# Shaping a minibinder around a PIN-family toxin

A phenylalanine on a surface loop is the landmark of this site, and two helices of the starting binder close around its ring. The target is a putative PIN-family toxin component of a Bacillota toxin-antitoxin system, and the binder is a helical protein of 94 residues. All structures and binding effects here come from computation, not measurement.

Target sequence: MRIMIDTNVLISAILFPGSSPTITLQKVIEKHNLVLCSHIIDEVHIVFERKFPEKIKNLERFLSKLSYELVYTPLDIEMNKYPQIRDNGDLPILVSAILADVDIIITGDKDFQSIEIEKPIVLTPREFLNIY

Starting binder: NDEDFSDMDLDELIEAFLDLLRIMLDGELSDKLIDKFKKVMKQAYKKLKKQGKKKAAKAAKQLMKFFDDWLKFQDDGDFEDELNNAFMKFVRAV

The predicted pose of the binder on its target:
């Protein structure tokens, strides 16, 4: 399956070895196909540059070894074409997953899970590990 | 013996959070580590309120809430996912 992992889960997988996000990322890479959108990549860099600048070399090494399909987030998003979400900051990730025909989004954000759509399926890291 | 985090800036407090949370998520949970985590959170919240950073202060309170829930319900992996998400929301809001 083609599986998108959101920004916060990806960063947690880098910061917390042995955690649910890390185990989830490993399973996606080994048993499925990881998809990341350009918005996620940009957000990960912003967080590390602003909050963990001493870890930037580790981030670049991690990303260079990470096996993923890159998809490009649209610059202009027509918000009324897509399901309404509480945090418009999550809309670029949702839109990228829909346009790329991604099967699953993995996120820890309950607001993201409240969206009523058939595809992509929205799961937490623990829910994904329990199902798949 | 008195670990005073008042001299730490927000970036240093975030690093202290990261270190403590990493240890506790790896399974090393003690009253001492829990107390340290709560003290670091309290200091971060205090600094954020003094700086007028209302969104970040709210995120800090949410992180404290999910940390307490995680301690209470450790056998439920949903609380770990919520704690990780709350930590990231706090870091990004600061």

Binder helix 1 lies against the target's Phe16 and Phe52. Helix 4 also touches Phe16 and runs from the target's Arg126 past Asn8 to Lys51. Each step edits the incumbent, the best binder so far, and is compared with it.

## Val91Ile

Isoleucine in place of Val91 is predicted to preserve affinity. The longer helix 4 side chain still packs against the target's Lys51 and Phe52, though the backbone hydrogen bond to Lys51 and some helix 1 packing disappear. The extra carbon seems to fit without helping, and the incumbent stays.

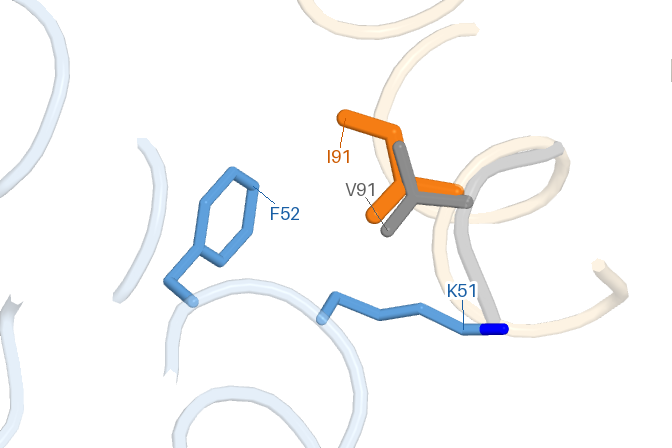
Isoleucine in place of Val91 beside the target's Lys51 and Phe52, with the old side chain gray, the new one orange and target residues blue. Throughout, dashed lines are the polar contacts of just the one model drawn; the discussion ignores those that don't recur across predictions.

## Leu18Ile and Arg92Gln

Isoleucine in place of Leu18, with glutamine in place of Arg92, brings a computed loss in affinity. No reliable pose emerges. In the incumbent, Leu18 packs against the target's Leu15, Phe16 and Phe52, while Arg92 hydrogen-bonds to its Asn8 and pairs with its Glu43. Altered branching or the missing charge could be responsible.

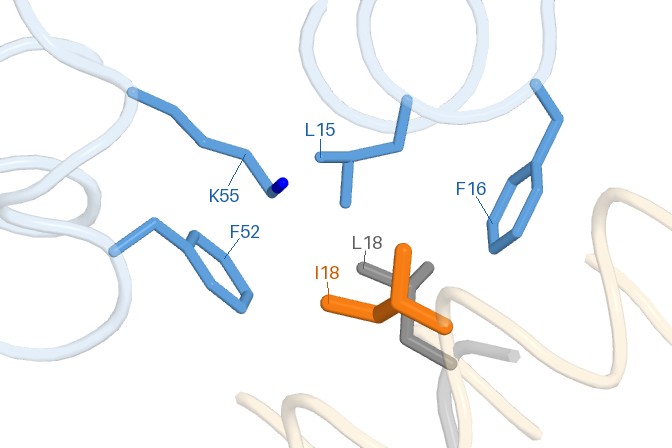
Isoleucine in place of Leu18, near the target's Leu15, Phe16 and Phe52.

## Arg22Ser and Val91Leu

Grafting on serine in place of Arg22 and leucine in place of Val91 loosens the predicted grip. The placement becomes uncertain. Serine is probably too short to copy Arg22, which hydrogen-bonds to the target's Leu15 backbone and lies against its Phe16. Leucine may also fit differently from valine.

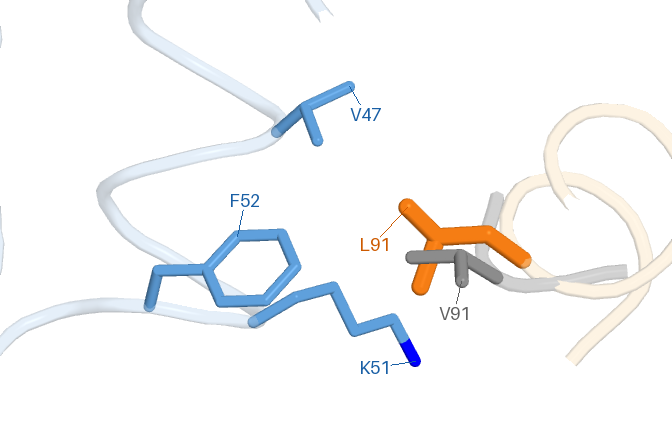
Leucine in place of Val91, near the target's Val47, Lys51 and Phe52.

## Glu82Ile, Asn85Arg and Lys89Asn

Swapping in isoleucine in place of Glu82, arginine in place of Asn85 and asparagine in place of Lys89 leaves a much weaker predicted binder. The edits remove helix 4's salt bridges to the target's Lys110 and Asp109, and put a long cation where Asn85 hydrogen-bonds to the target's Asn8. With no dependable pose, their effects cannot be separated.

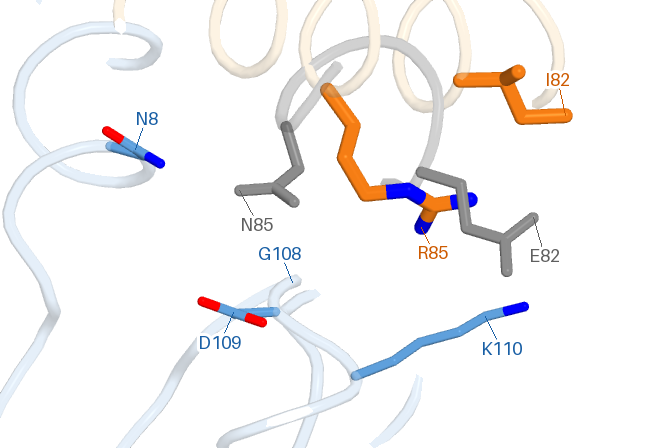
Arginine in place of Asn85 and isoleucine in place of Glu82, with the target's Asn8, Asp109 and Lys110.

## Asp78Asn and Asn85Pro

For asparagine in place of Asp78 and proline in place of Asn85, predicted binding moves downward. The pose is unresolved. Asp78 only grazes the target, whereas Asn85 nestles against its Gly108 and Asp109. Proline in mid-helix is the likelier culprit, since it cannot donate a backbone hydrogen bond.

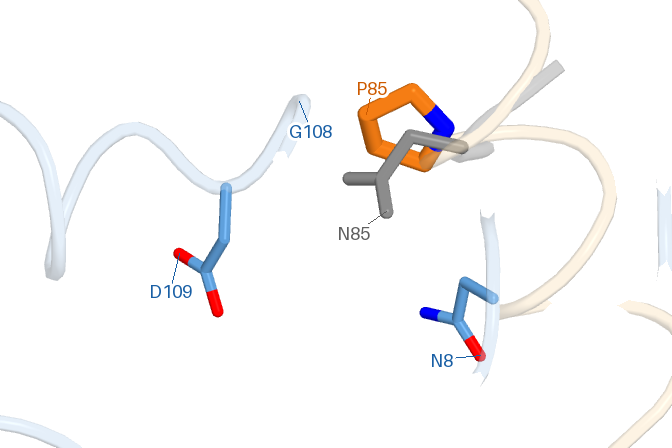
Proline in place of Asn85, near the target's Asn8, Gly108 and Asp109.

## Arg22Lys, Leu25Pro and Asn85Lys

The variant with lysine in place of Arg22, proline in place of Leu25 and lysine in place of Asn85 is modelled as sharply affinity-lowering. It finds no convincing pose. Arg22 and Leu25 both cover the target's Phe16, and proline may distort that end of helix 1. Lysine may also crowd the space Asn85 fills.

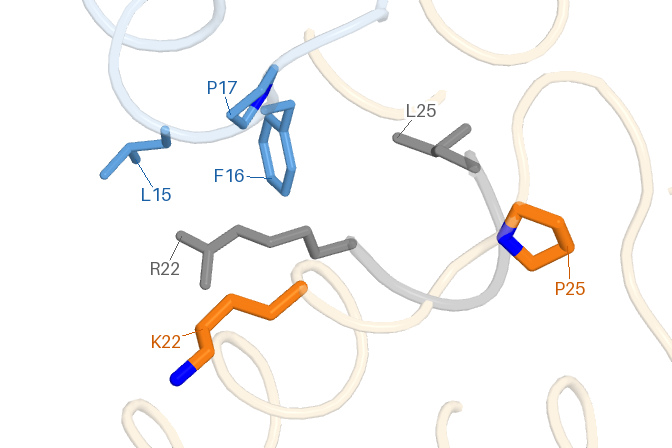
Lysine in place of Arg22 and proline in place of Leu25, overlaid on the earlier pose beside the target's Leu15 and Phe16.

## Ile14Leu, Glu82Ile and Met88Lys

Leucine in place of Ile14, isoleucine in place of Glu82 and lysine in place of Met88 give a large computed loss in affinity. The binding mode is unclear. Met88 packs against the target's Asn8 and Ile11, where burying a charge is probably costly. Ile14's fit against the target's Phe52 and Glu82's salt bridge are also at stake.

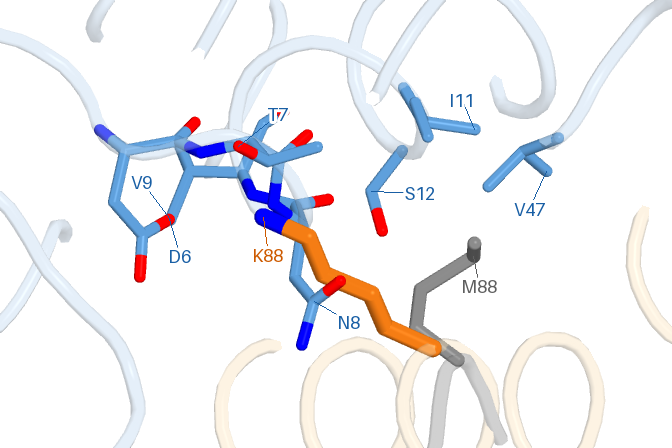
Lysine in place of Met88, overlaid on the earlier pose near the target's Asn8 and Ile11.

## Asp35Asn and Asp81Leu

Adding asparagine in place of Asp35 and leucine in place of Asp81 leaves the predicted grip about the same. Position 35, in helix 2, has no lasting target contact. Asp81 hydrogen-bonds to the target's Ser20, Thr124 and Arg126 backbone; leucine instead packs against its Ser20, Pro21 and Pro125, and the pose shifts. Packing apparently can substitute for those bonds, but the incumbent stays.

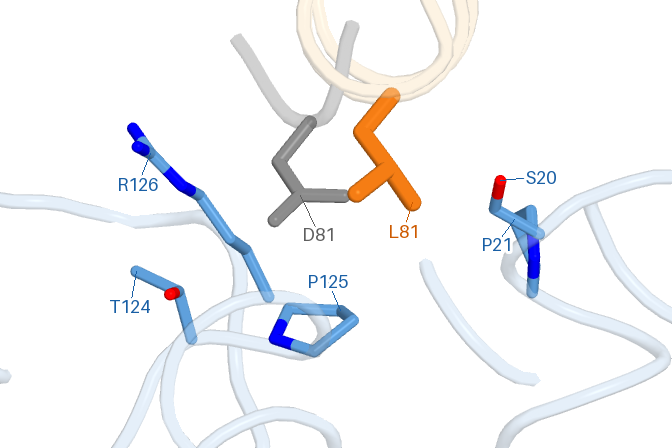
Leucine in place of Asp81, among the target's Ser20, Pro21 and Pro125.

## Arg22Leu and Asp81Gln

Leucine in place of Arg22 and glutamine in place of Asp81 make a weaker predicted binder. No pose is trustworthy. Leucine's side chain cannot hydrogen-bond to the target's Leu15 backbone, which may matter more, since position 81 has already tolerated one replacement.

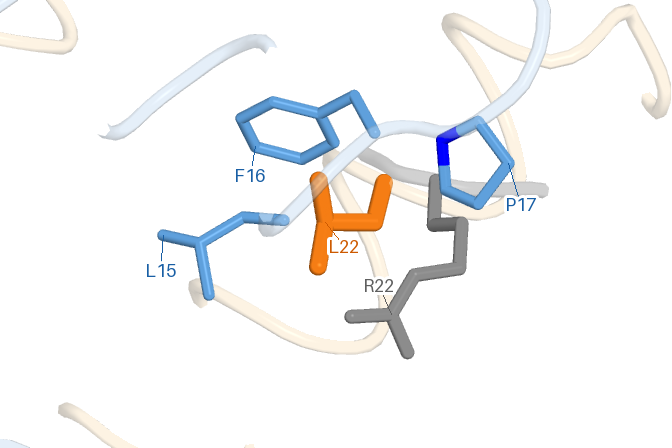
Leucine in place of Arg22, overlaid on the earlier pose beside the target's Leu15 and Phe16.

## Ile14Thr, Glu15Leu and Asp81Asn

With threonine in place of Ile14, leucine in place of Glu15 and asparagine in place of Asp81, computed binding declines. Threonine offers the target's Phe52 less nonpolar surface, leucine forfeits a salt bridge to its Lys55, and asparagine removes a charge near its Arg126. The pose is too uncertain to single out a cause.

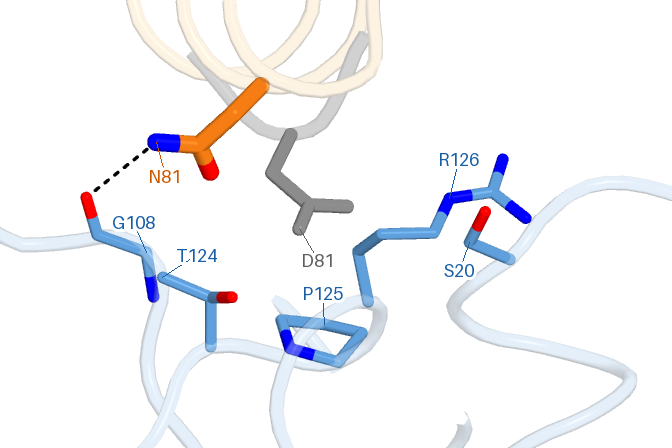
Asparagine in place of Asp81, near the target's Ser20, Thr124 and Arg126.

## Leu18Tyr, Leu21Ala and Asp81Tyr

Tyrosine in place of Leu18, alanine in place of Leu21 and tyrosine in place of Asp81 are together predicted to be strongly affinity-lowering. No settled pose results. Both leucines pack against the target's Phe16, so enlarging one and shrinking the other plausibly spoils the fit. Tyrosine at 81 may add crowding.

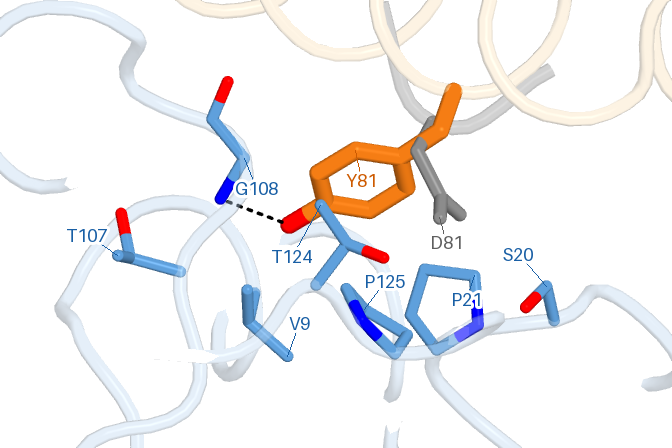
Tyrosine in place of Asp81, near the target's Ser20, Pro21 and Pro125.

## Glu15Asn and Asp68Ser

Asparagine in place of Glu15, with serine in place of Asp68, yields a computed gain in affinity. Glu15 pairs with the target's Lys55 but also sits near its like-charged Glu54. Asparagine only brushes that region, so relieved repulsion may contribute. Position 68, in helix 3, makes no steady contact, but a role for it cannot be excluded. Both edits enter the incumbent.

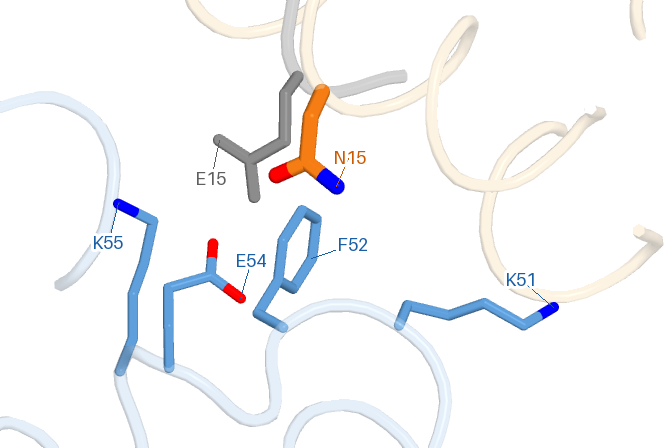
Asparagine in place of Glu15, near the target's Lys51, Phe52, Glu54 and Lys55.

## Leu21Glu and Arg92Tyr

Grafting on glutamate in place of Leu21 and tyrosine in place of Arg92 greatly loosens the predicted grip. The binder has no clear placement. Glutamate puts a charge where leucine meets the target's Phe16, and tyrosine cannot form Arg92's salt bridge to the target's Glu43. Either could be costly.

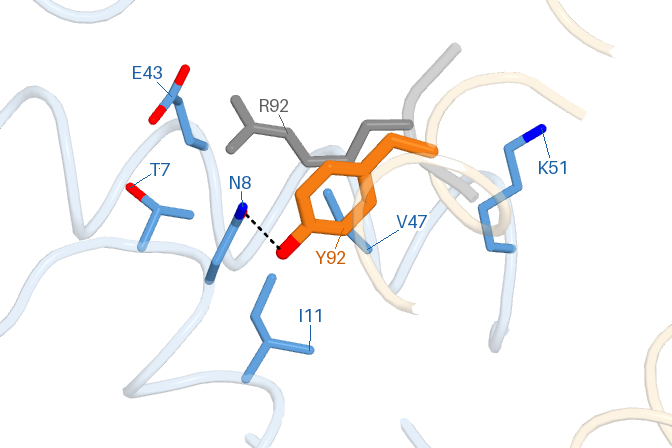
Tyrosine in place of Arg92, near the target's Asn8, Glu43 and Val47.

## Leu25Val

Swapping in valine in place of Leu25 leaves a weaker predicted binder. Valine still touches the target's Phe16, but the binder's Leu18 loses the target's Leu15 and Phe16, and its Ile14 loses Phe52. Leucine's longer reach seems to help seat helix 1 as a whole.

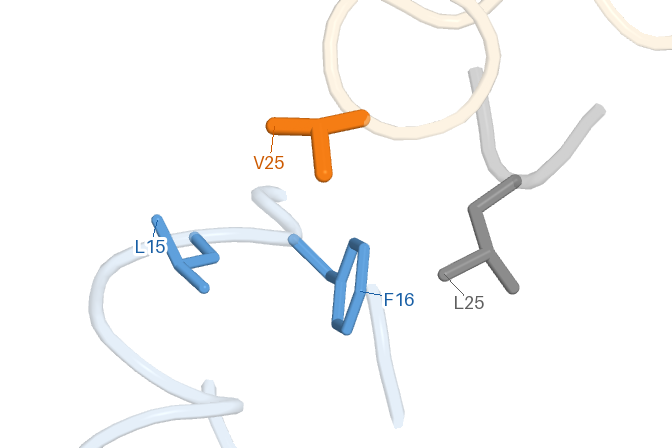
Valine in place of Leu25 beside the target's Leu15 and Phe16, with the old binder overlaid on the new pose.

## Asn84Ile

For isoleucine in place of Asn84, predicted binding moves steeply upward. Asparagine merely skims the target's Ser12, Phe16 and Pro21, while isoleucine packs against Phe16 from helix 4. Covering the ring with a nonpolar side chain probably explains the gain. The binder's Asn15 also gains a hydrogen bond to the target's Lys51 backbone, while Glu80 and Asp81 lose theirs to the target's Ser20. This variant becomes the incumbent.

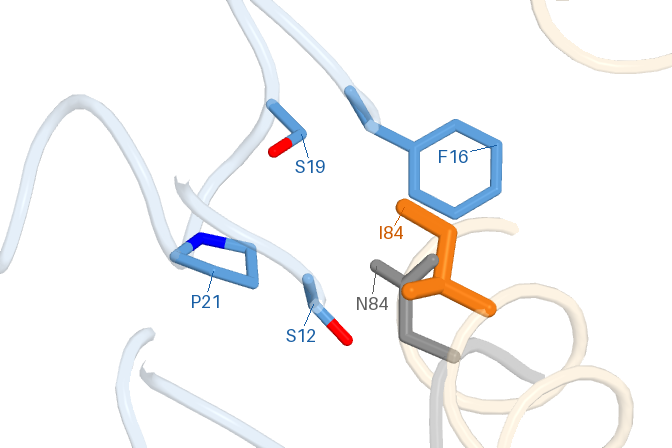
Isoleucine in place of Asn84, with the target's Ser12, Phe16 and Pro21.

## Asp11Leu, Asn15Gln and Leu21Phe

Leucine in place of Asp11, glutamine in place of Asn15 and phenylalanine in place of Leu21 are modelled as affinity-lowering. Positions 11 and 15 lose touch with the target, including Asn15's bond to its Lys51 backbone. Phenylalanine keeps the target's Phe16, but the binder's Leu18 parts from the target's Leu15 and Phe52. Helix 1 appears less well seated.

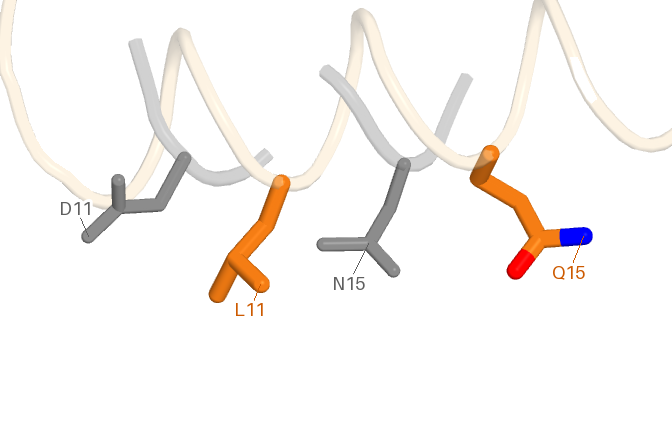
Glutamine in place of Asn15 and leucine in place of Asp11, with the old binder overlaid on the new pose and no target residue near enough to draw.

## Arg22Gln and Asp26Asn

Glutamine in place of Arg22, with asparagine in place of Asp26, gives a computed gain in affinity. Glutamine keeps both the hydrogen bond to the target's Leu15 backbone and the packing against its Phe16. Position 26 loses a glancing contact with the target's Pro17. These contacts do not explain the gain, and both edits are kept.

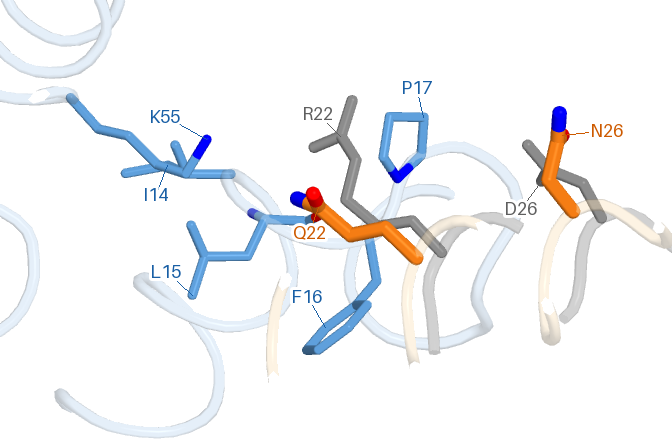
Glutamine in place of Arg22 and asparagine in place of Asp26, near the target's Leu15, Phe16 and Pro17.

## Phe17Leu, Gly77Pro and Phe79Val

Adding leucine in place of Phe17, proline in place of Gly77 and valine in place of Phe79 tightens the predicted grip. Proline trades glycine's backbone hydrogen bond to the target's Arg126 for packing against it, and the binder's Asp78 loses its salt bridge there. Proline may steady the start of helix 4, while positions 17 and 79, without steady target contacts, could act through the fold. All three join the incumbent.

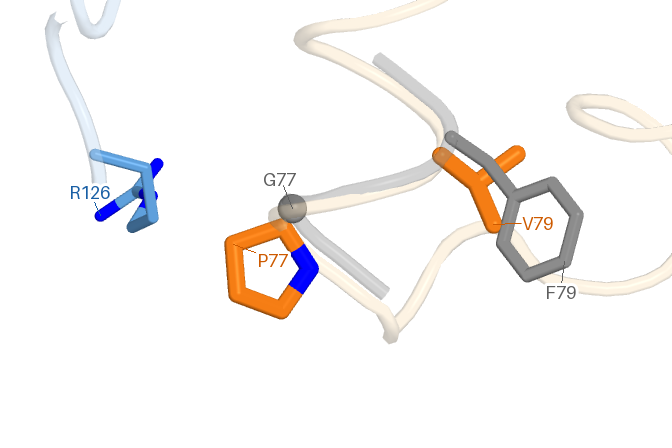
Proline in place of Gly77 and valine in place of Phe79, with the target's Arg126.

## Gln22Arg

Restoring arginine in place of Gln22 makes an about equally good predicted binder. Both residues hydrogen-bond to the target's Leu15 backbone and lie against its Phe16, so reach and a hydrogen-bond donor seem to matter more than charge. The earlier gain may therefore owe something to the binder's Asn26, though the background has changed since. Glutamine stays.

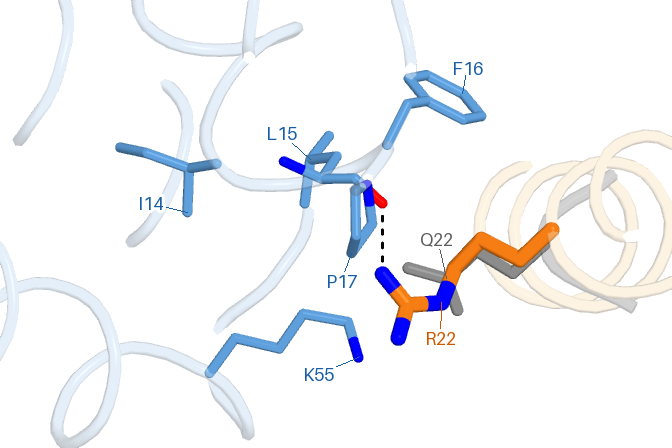
Arginine in place of Gln22, near the target's Leu15 and Phe16.

## The resulting design

The best design carries Asn15, Leu17, Gln22, Asn26, Ser68, Pro77, Val79 and Ile84. It is predicted to bind far better than the start, with a confidently modelled interface.

Final binder: NDEDFSDMDLDELINALLDLLQIMLNGELSDKLIDKFKKVMKQAYKKLKKQGKKKAAKAAKQLMKFFSDWLKFQDDPDVEDELINAFMKFVRAV

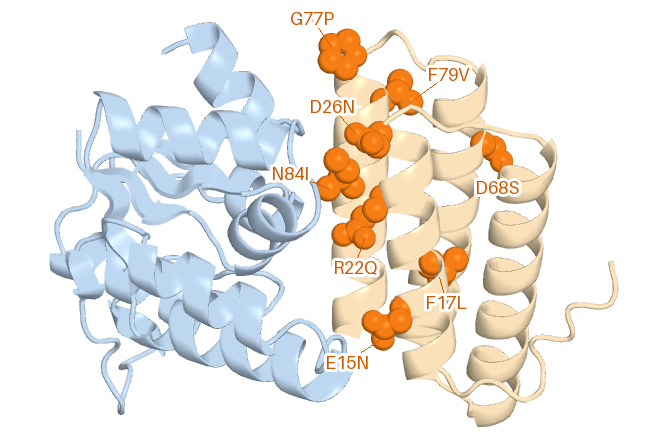
The final complex, with the target pale blue, the binder pale orange and side chains that differ from the start as orange spheres.

## What this target wants

Above all, the predictions favor nonpolar cover for the target's Phe16, supplied by the binder's Leu18, Leu21, Leu25, Ile84 and Phe87. The evidence from single edits is clearest for isoleucine over asparagine at 84 and leucine over valine at 25. The target's Phe52 adds a neighboring patch for the binder's Ile14, Leu18, Phe87 and Val91, with isoleucine also acceptable at 91.

Around this core, the favored designs use polar side chains that reach the target's backbone: asparagine at 15, glutamine or arginine at 22, and asparagine at 85. They keep Met88 against the target's Ile11 and Arg92 paired with its Glu43. Binder Pro77 and Asp81 meet the target's Arg126, although position 81 tolerates leucine in an earlier design.

The predictions disfavor charges at binder positions 21 and 88, proline at 25 or 85, long cations at 85, and replacing Leu18 or Arg92. Those warnings all come from combined edits, so they are less certain than the case for close nonpolar packing around the target's Phe16.